# An antibody Fv at the surface of a DUF302 protein

The target is a DUF302 domain-containing protein from Rhodobacterales.

Target sequence: MKKLLAMLALAAGPALAEEVVTYDTDQSFDDVTFGLESAIIDAGLVIDHVSHTGDMLERTRADVGSDVVIFDHADIYSFCSAQLSREVMEADPMNVMFCPYDIFVMVRHDAPEVTTIGFRAYPEGEMQKIHDLLDGLARTAIGLD

Starting Fv, numbered sequentially along each chain: VH: QVQLQESGPGLVKPSETLSLTCTVSGFSIKDDYWHWVRQAPGKGLEWLGVINSYGSTRYNTPFTSRLTISVDTSKNQFSLKLSSVTAADTAVYYCARQTRWDEWHWGQGTLVTVSS VL: EIVLTQSPDFQSVTPKEKVTITCRASQSISSYLHWYQQKPDQSPKLLIKHASTLLSGIPSRFSGSGSGTDFTLTINSLEAEDAATYYCQQNQRSPKTFGQGTKLEIK

Computed backbone of the complex, before any changes:
């Protein structure tokens, strides 16, 4: 009669079912990042921040006691669209939680000839406008159309 | 084949503006990084800046107030203007294409002399 | 700005010798380093990209190694036509910078 408590372990959500859109390429890191910066500027967007996450992780690797080299390069471009952000936030002000928008570009240490560009998935509905924008930017950055 | 050809005046007076054009043939100017690099006589290479096909630019720090790089995709050209030149700006000026595979192709260079 | 310092500035070498040129960066540039050859009155020619990748058409006696701050160009069994000035370039970030050059002469 007390088996229903074991069912709480089944409530672990589908954490595996998301939630990143990525593209891999054999282009150099510089080819992808300049393409991305160019695409963002052409979309009329302003790059708010570029996080040098790969450099930070490598610089601090010894400080945190790790022997694992994760990335040769990993950058995150953060930006907003004044127009598009206003559209989605006028529809629902809670959409502020999804701003700024981020695109990452990385080269993993275990795959140094592969550059990856990507962004997180966005919820269905109005936020698919953001998904479509970021997908278009990422594809342009690596020469996919 | 892809070729880059620098053109412009070979002699510029001090305090005037140095103006060069790089004509690209055999390939669209789109999707590549387009660089200007110079080399003073007997000296090393000095990167000036880069432009993409949409007009986004980066300039070497000493040149940010004097340097303008522009692109005309309809003519398959990109250009350099360097204002307020002095004798220190005497150099061979190269345009260069950086491909999407990070392979660099260089023009033959043009000497610009800054002299009274 | 990332400063690239090459060593030596000048080297006079005998044909068939192994030649080593170094490039040190003032901070880590990962593997975003290129090596160029420039012969007198010619444009720079890219030999090696990303520290160690030899470009097509470049003789196999050229090789590159290194990452981070210390990079090496090696010419294994020097040929007379290798007399030139050699430059390293970093292109990890703007502004792009070059080493001061290493001039090789044949003795």
């Amino acid at each position: 009669m007390k088996k229903l408590l074991a069912m709480l372990a089944l409530a672990a959500g589908p954490a595996l079912a998301e939630e990143v859109v990525t593209y891999d390429t054999d282009q150099s890191f510089d080819d992808v990042t300049f393409g991305l910066e160019s695409a963002i500027i052409d979309a009329g967007l302003v790059i708010d921040h570029v996080s040098h996450t790969g450099d930070m992780l490598e610089r601090t690797r010894a400080d945190v006691g790790s022997d694992v080299v994760i990335f040769d390069h990993a950058d995150i471009y953060s930006f907003c669209s004044a127009q598009l952000s206003r559209e989605v936030m006028e529809a629902d002000p809670m959409n502020v939680m999804f701003c700024p928008y981020d695109i990452f570009v990385m080269v993993r240490h275990d795959a140094p000839e592969v550059t990856t560009i990507g962004f997180r998935a966005y919820p269905e509905g109005e936020m698919q406008k953001i998904h479509d924008l970021l997908d278009g930017l990422a594809r342009t950055a690596i020469g996919l159309d | 084949q892809v070729q880059l050809q620098e053109s412009g005046p070979g002699l510029v007076k001090p305090s005037e503006t140095l103006s060069l054009t790089c004509t690209v043939s055999g390939f669209s100017i789109k999707d590549d990084y387009w660089h200007w690099v110079r080399q003073a006589p007997g000296k090393g290479l000095e990167w000036l800046g880069v432009i993409n096909s949409y007009g986004s630019t980066r300039y070497n720090t000493p040149f940010t107030s004097r340097l303008t790089i522009s692109v005309d995709t309809s003519k398959n050209q990109f250009s350099l203007k360097l204002s307020s030149v002095t004798a220190a700006d005497t150099a061979v000026y190269y345009c260069a294409r950086q491909t999407r595979w990070d392979e660099w192709h260089w023009g033959q260079g043009t000497l610009v002399t800054v002299s009274s | 700005e990332i400063v690239l310092t090459q060593s030596p500035d000048f080297q006079s070498v005998t044909p068939k010798e192994k030649v080593t040129i170094t490039c040190r960066a003032s901070q880590s540039i990962s593997s975003y380093l290129h090596w160029y050859q420039q012969k007198p009155d010619q444009s720079p020619k890219l030999l090696i990209k990303h520290a160690s990748t030899l470009l097509s058409g470049i003789p196999s006696r050229f090789s590159g190694s290194g990452s981070g701050t210390d990079f090496t160009l090696t010419i294994n069994s020097l040929e007379a036509e290798d007399a030139a000035t050699y430059y390293c370039q970093q292109n990890q970030r703007s502004p792009k910078t070059f080493g001061q050059g290493t001039k090789l002469e044949i003795k």

Every structure and effect described here comes from a computed prediction of the interface, not from measurement.

## The heavy-chain loops and their light-chain neighbours

The first trial combines heavy Y33R + heavy R100L + light T53D. In silico, affinity declines relative to the starting design, which remains the reference, the best design so far. Heavy Y33 originally rests against target F34 and hydrogen-bonds to the backbone of target F34 and G35. Heavy R100 lies against target G143, while light T53 has no stable partner. The variant cannot be placed reliably, so losing the heavy-chain contacts is only a plausible cause.

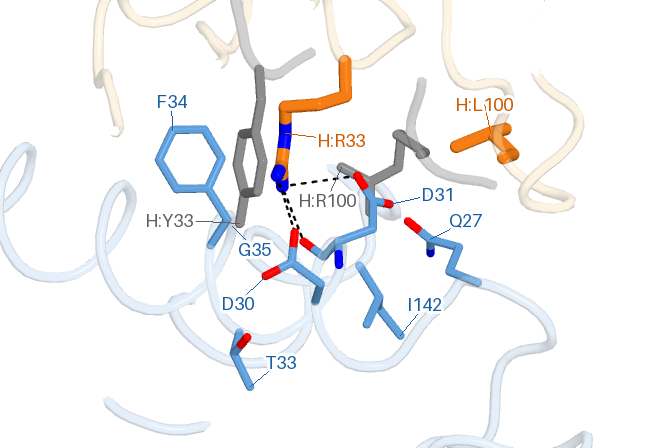
Heavy Y33R and R100L near target F34, G35 and I142, with old side chains gray, new ones orange and target residues blue. The close-ups each come from a single predicted structure, whose polar contacts are dashed; some don't hold up in repeat predictions, and the text doesn't count them.

Heavy W101S + heavy D102G + light N91D appears highly beneficial to predicted binding and becomes the reference. Heavy W101 gives up its packing on target D26, and heavy D102 no longer holds a negative charge beside target D31. Neither smaller residue makes a lasting contact. Light D91 gains a backbone hydrogen bond with target S28, although it too puts an acid near target D31. Elsewhere, heavy R58 gains a salt bridge to target D30, and heavy S56 a hydrogen bond to target S38. A slimmer, less acidic CDR-H3 may let the other loops settle, but no single replacement can be credited.

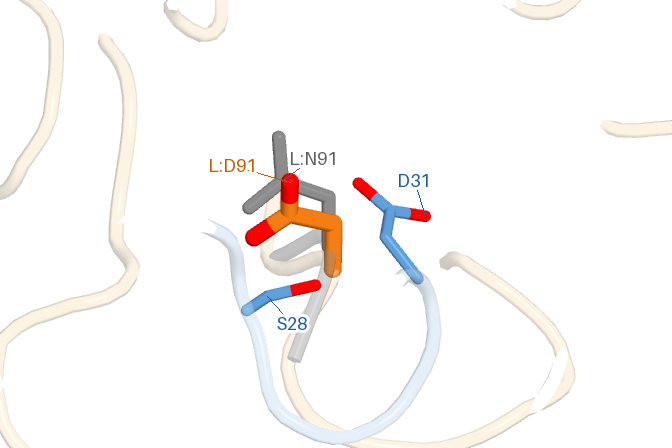
Light N91D beside target S28 and D31, with the old binder laid onto the new pose.

## Along the stretch from target D26 to E37

If light Y32H is introduced, the forecast is essentially no change in binding, and the reference stays. This CDR-L1 tyrosine hydrogen-bonds to target T115 and the backbone of target D26, Q27 and E113. Histidine keeps only the packing against target S28. The contacts do not explain why the loss costs so little.

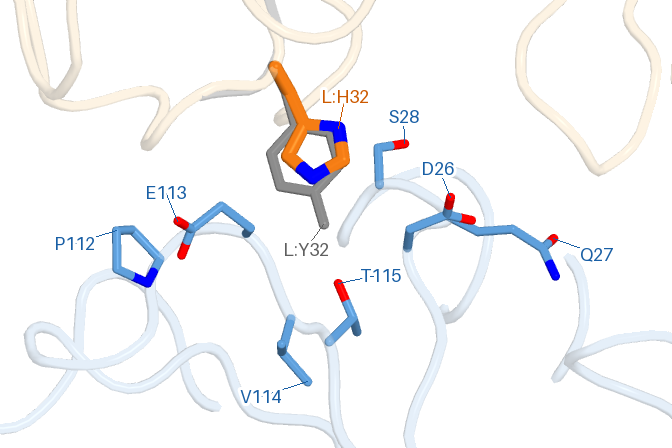
Light Y32H among target D26, Q27, S28, E113 and T115.

Introduce heavy R58F and the expected result is a steep decline in binding. From CDR-H2, the arginine forms salt bridges with target D30 and E37, hydrogen-bonds to target T33 and leans on target F34. Phenylalanine could supply packing but neither charge nor hydrogen bonds, which may be why no dependable binding geometry emerges.

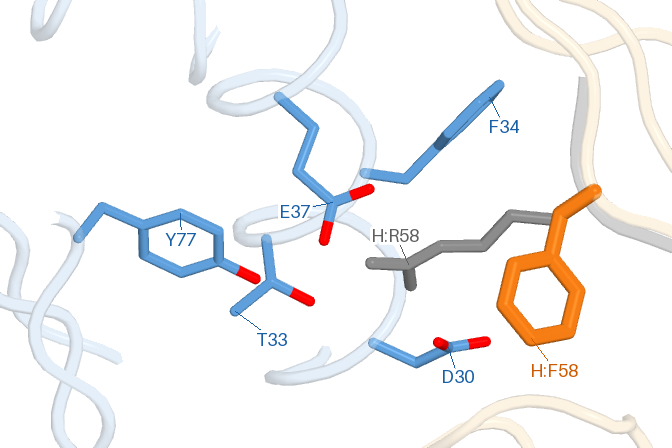
Heavy R58F laid onto the earlier pose, near target D30, T33, F34 and E37.

Modelling the reversion light D91N suggests poorer binding, so aspartate stays in CDR-L3. Asparagine keeps the backbone hydrogen bond with target S28 and removes the like charge near target D31, which ought to help. However, light H50 loses its hold on target D26, and light Y32 its packing on target E113. The aspartate may therefore act indirectly, by positioning neighbouring loops.

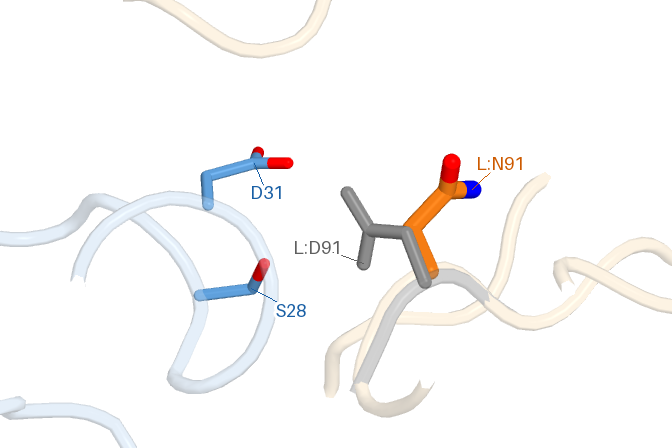
Light D91N beside target S28 and D31.

## The target helix and its flanks

For heavy Y54F + heavy Q98E + light R93K, computed affinity falls far below that of the reference. Beforehand, heavy Y54 touches target D42, heavy Q98 hydrogen-bonds to target D31, and light R93 pairs with target D55 while hydrogen-bonding to target H73. The variant's placement is uncertain. Repulsion between heavy E98 and target D31 is a reasonable suspect, though the trial does not isolate it.

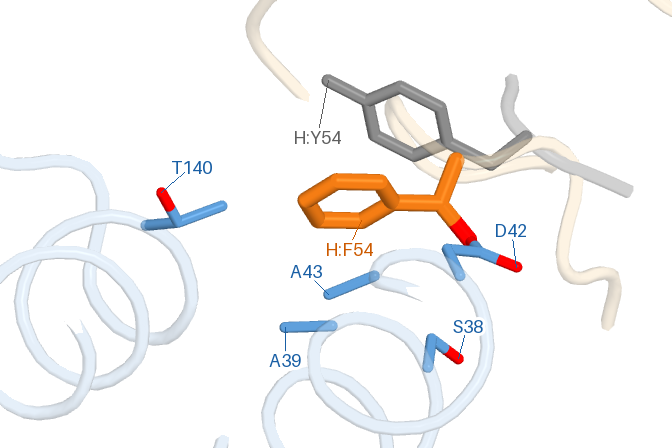
Heavy Y54F near target S38, A39, D42 and T140.

Heavy Q98E + light D91H + light R93K appears strongly detrimental to predicted binding. Again there is no trustworthy pose. Heavy Y54 is intact this time, so suspicion falls on the two shared replacements, although a histidine ring at light 91 could also disturb the contact with target S28.

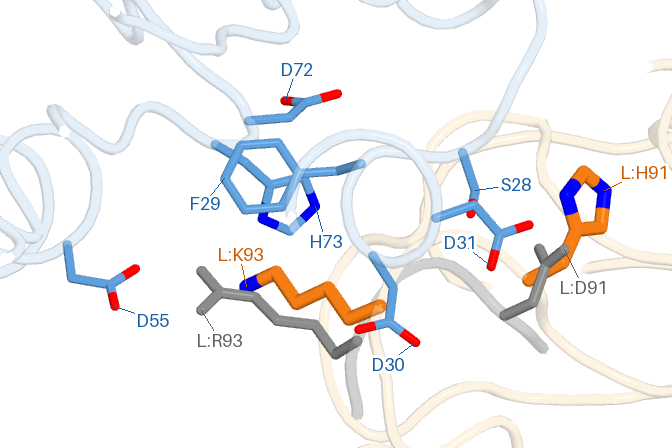
Light R93K and D91H laid onto the earlier pose, near target S28, D31, D55 and H73.

If heavy R58Y is introduced, the predicted verdict is severe impairment. Tyrosine offers a hydroxyl that phenylalanine lacks, yet it also leaves the complex poorly defined. Together, the two trials imply that a ring cannot replace a long, positive side chain reaching toward target D30 and E37.

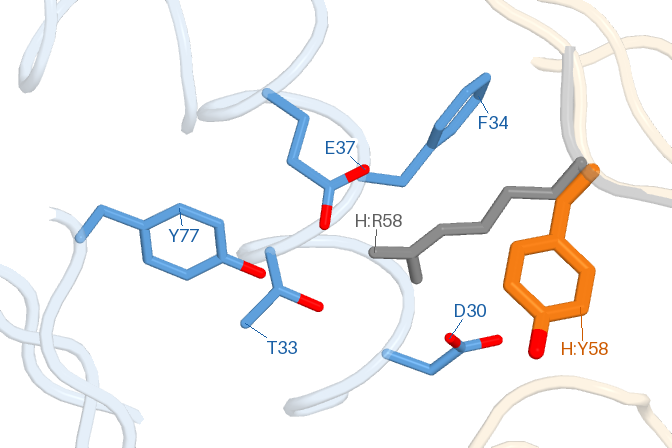
Heavy R58Y laid onto the earlier pose, near target D30, F34 and E37.

Introduce heavy Y54L and modelled binding improves, giving a new reference. Both residues lie against target D42, so the contacts offer no clear explanation. The smaller, branched leucine may simply fit better where CDR-H2 meets the helix.

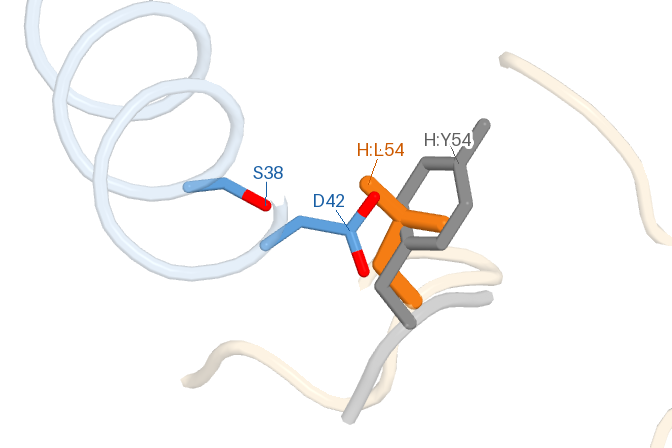
Heavy Y54L beside target S38 and D42.

## CDR-L3 and target D30

Evaluating light Q92W suggests weaker predicted binding. Glutamine hydrogen-bonds to target H73 and the backbone of target F29 and D30. Tryptophan spreads over target F29, D72, H73 and V107 but makes none of those bonds. Broader packing apparently fails to repay the lost polar contacts, and glutamine is retained.

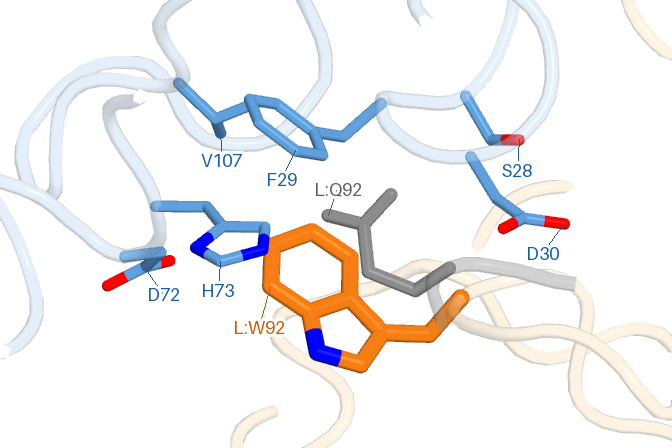
Light Q92W among target F29, D30, D72, H73 and V107.

In silico, the light S94T variant's affinity improves over the reference, and the replacement is carried forward. Serine only grazes target D30, whereas threonine engages it through backbone and side-chain hydrogen bonds. The added methyl may help orient the hydroxyl. Light S30 and S31 also gain hydrogen bonds to the target P112 backbone and E113, respectively, while heavy R58 loses those to target T33 and the D30 backbone. Part of the benefit may thus come from a wider adjustment.

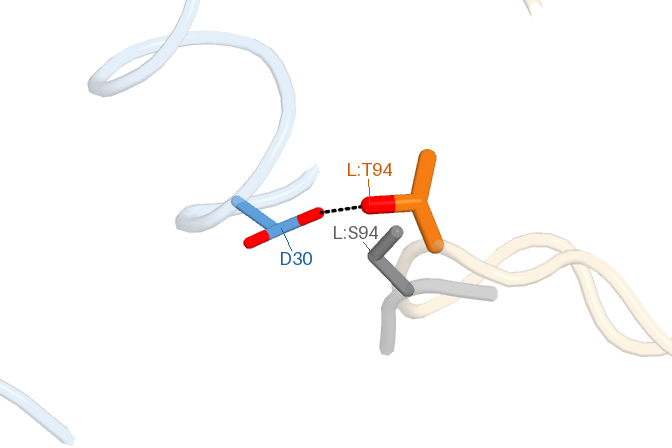
Light S94T beside target D30, with the old binder laid onto the new pose.

## CDR-H3 and its surroundings

Heavy Y33H + heavy Q98R + light R93L appears very damaging to modelled binding. Histidine still rests on target D31 and F34 but loses tyrosine's hydrogen bond to target Q27. Arginine turns the hydrogen bond with target D31 into a salt bridge, and leucine touches target H73 as well as D30. Meanwhile, CDR-L1 loses contacts with target P112 and E113. A new salt bridge does not guarantee a better interface, and the blame cannot be assigned to one replacement.

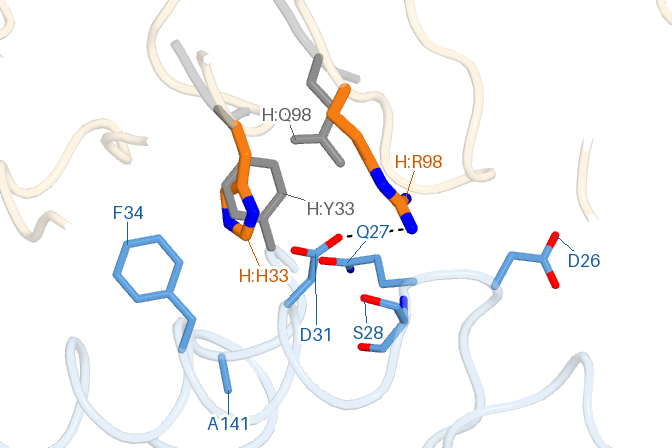
Heavy Y33H and Q98R near target Q27, D31 and F34.

If heavy L54Y + heavy Q98E + light S31K is introduced, binding is expected to suffer greatly. The pose moves, and heavy 54 trades leucine's seat on target S38, A39, D42 and T140 for tyrosine's on target I41 and D42. Heavy E98 and light K31 disengage from target D31 and E113, respectively. Every combination containing heavy Q98E fares badly, which is consistent with charge repulsion without proving it.

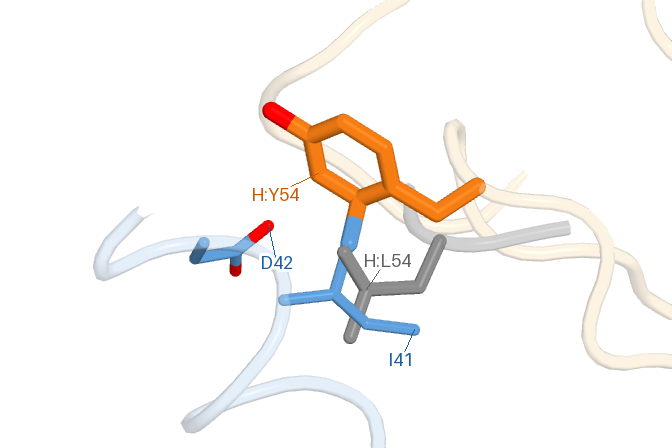
Heavy L54Y near target I41 and D42, with the old binder laid onto the new pose.

Introduce heavy S101Y and the prediction is a sharp drop in binding. Serine has no persistent contact, and tyrosine merely brushes target D26, so direct contacts explain little. Since the earlier removal of tryptophan here accompanied a large gain, this part of CDR-H3 may accommodate bulky rings poorly.

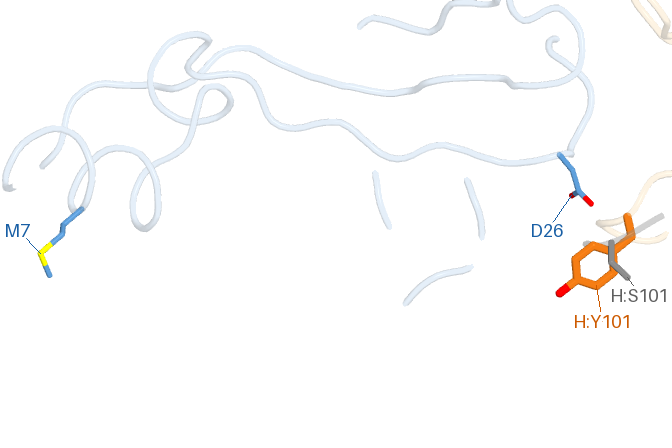
Heavy S101Y near target M7 and D26.

## The interface as a whole

The best design carries heavy Y54L + heavy W101S + heavy D102G + light N91D + light S94T. It is predicted to bind far better than the start, with a confidently modelled interface.

Final Fv: VH: QVQLQESGPGLVKPSETLSLTCTVSGFSIKDDYWHWVRQAPGKGLEWLGVINSLGSTRYNTPFTSRLTISVDTSKNQFSLKLSSVTAADTAVYYCARQTRSGEWHWGQGTLVTVSS VL: EIVLTQSPDFQSVTPKEKVTITCRASQSISSYLHWYQQKPDQSPKLLIKHASTLLSGIPSRFSGSGSGTDFTLTINSLEAEDAATYYCQQDQRTPKTFGQGTKLEIK

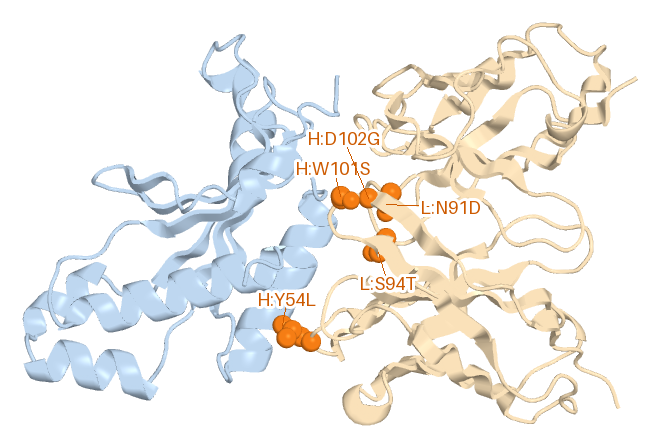
The final complex, with the target pale blue, the binder pale orange and side chains that differ from the start as orange spheres.

The predictions favor a binder that meets the acidic target pair D30 and D31 with positive charges and hydrogen bonds, supplied by heavy R58 and Q98 and light T94 and K96. Heavy Y33, V50, N52 and S56 surround target F34, and farther along the helix leucine is preferred to tyrosine at heavy 54. The light chain does better with glutamine than tryptophan at 92 and, despite the nearby acid, with aspartate than asparagine at 91. Light 32 accepts tyrosine or histidine.

Small residues are favored at heavy 101 and, less certainly, 102. The clearest things to avoid are aromatic rings at heavy 58 and 101. Either charge at heavy 98 is also suspect, though that evidence comes only from combined replacements.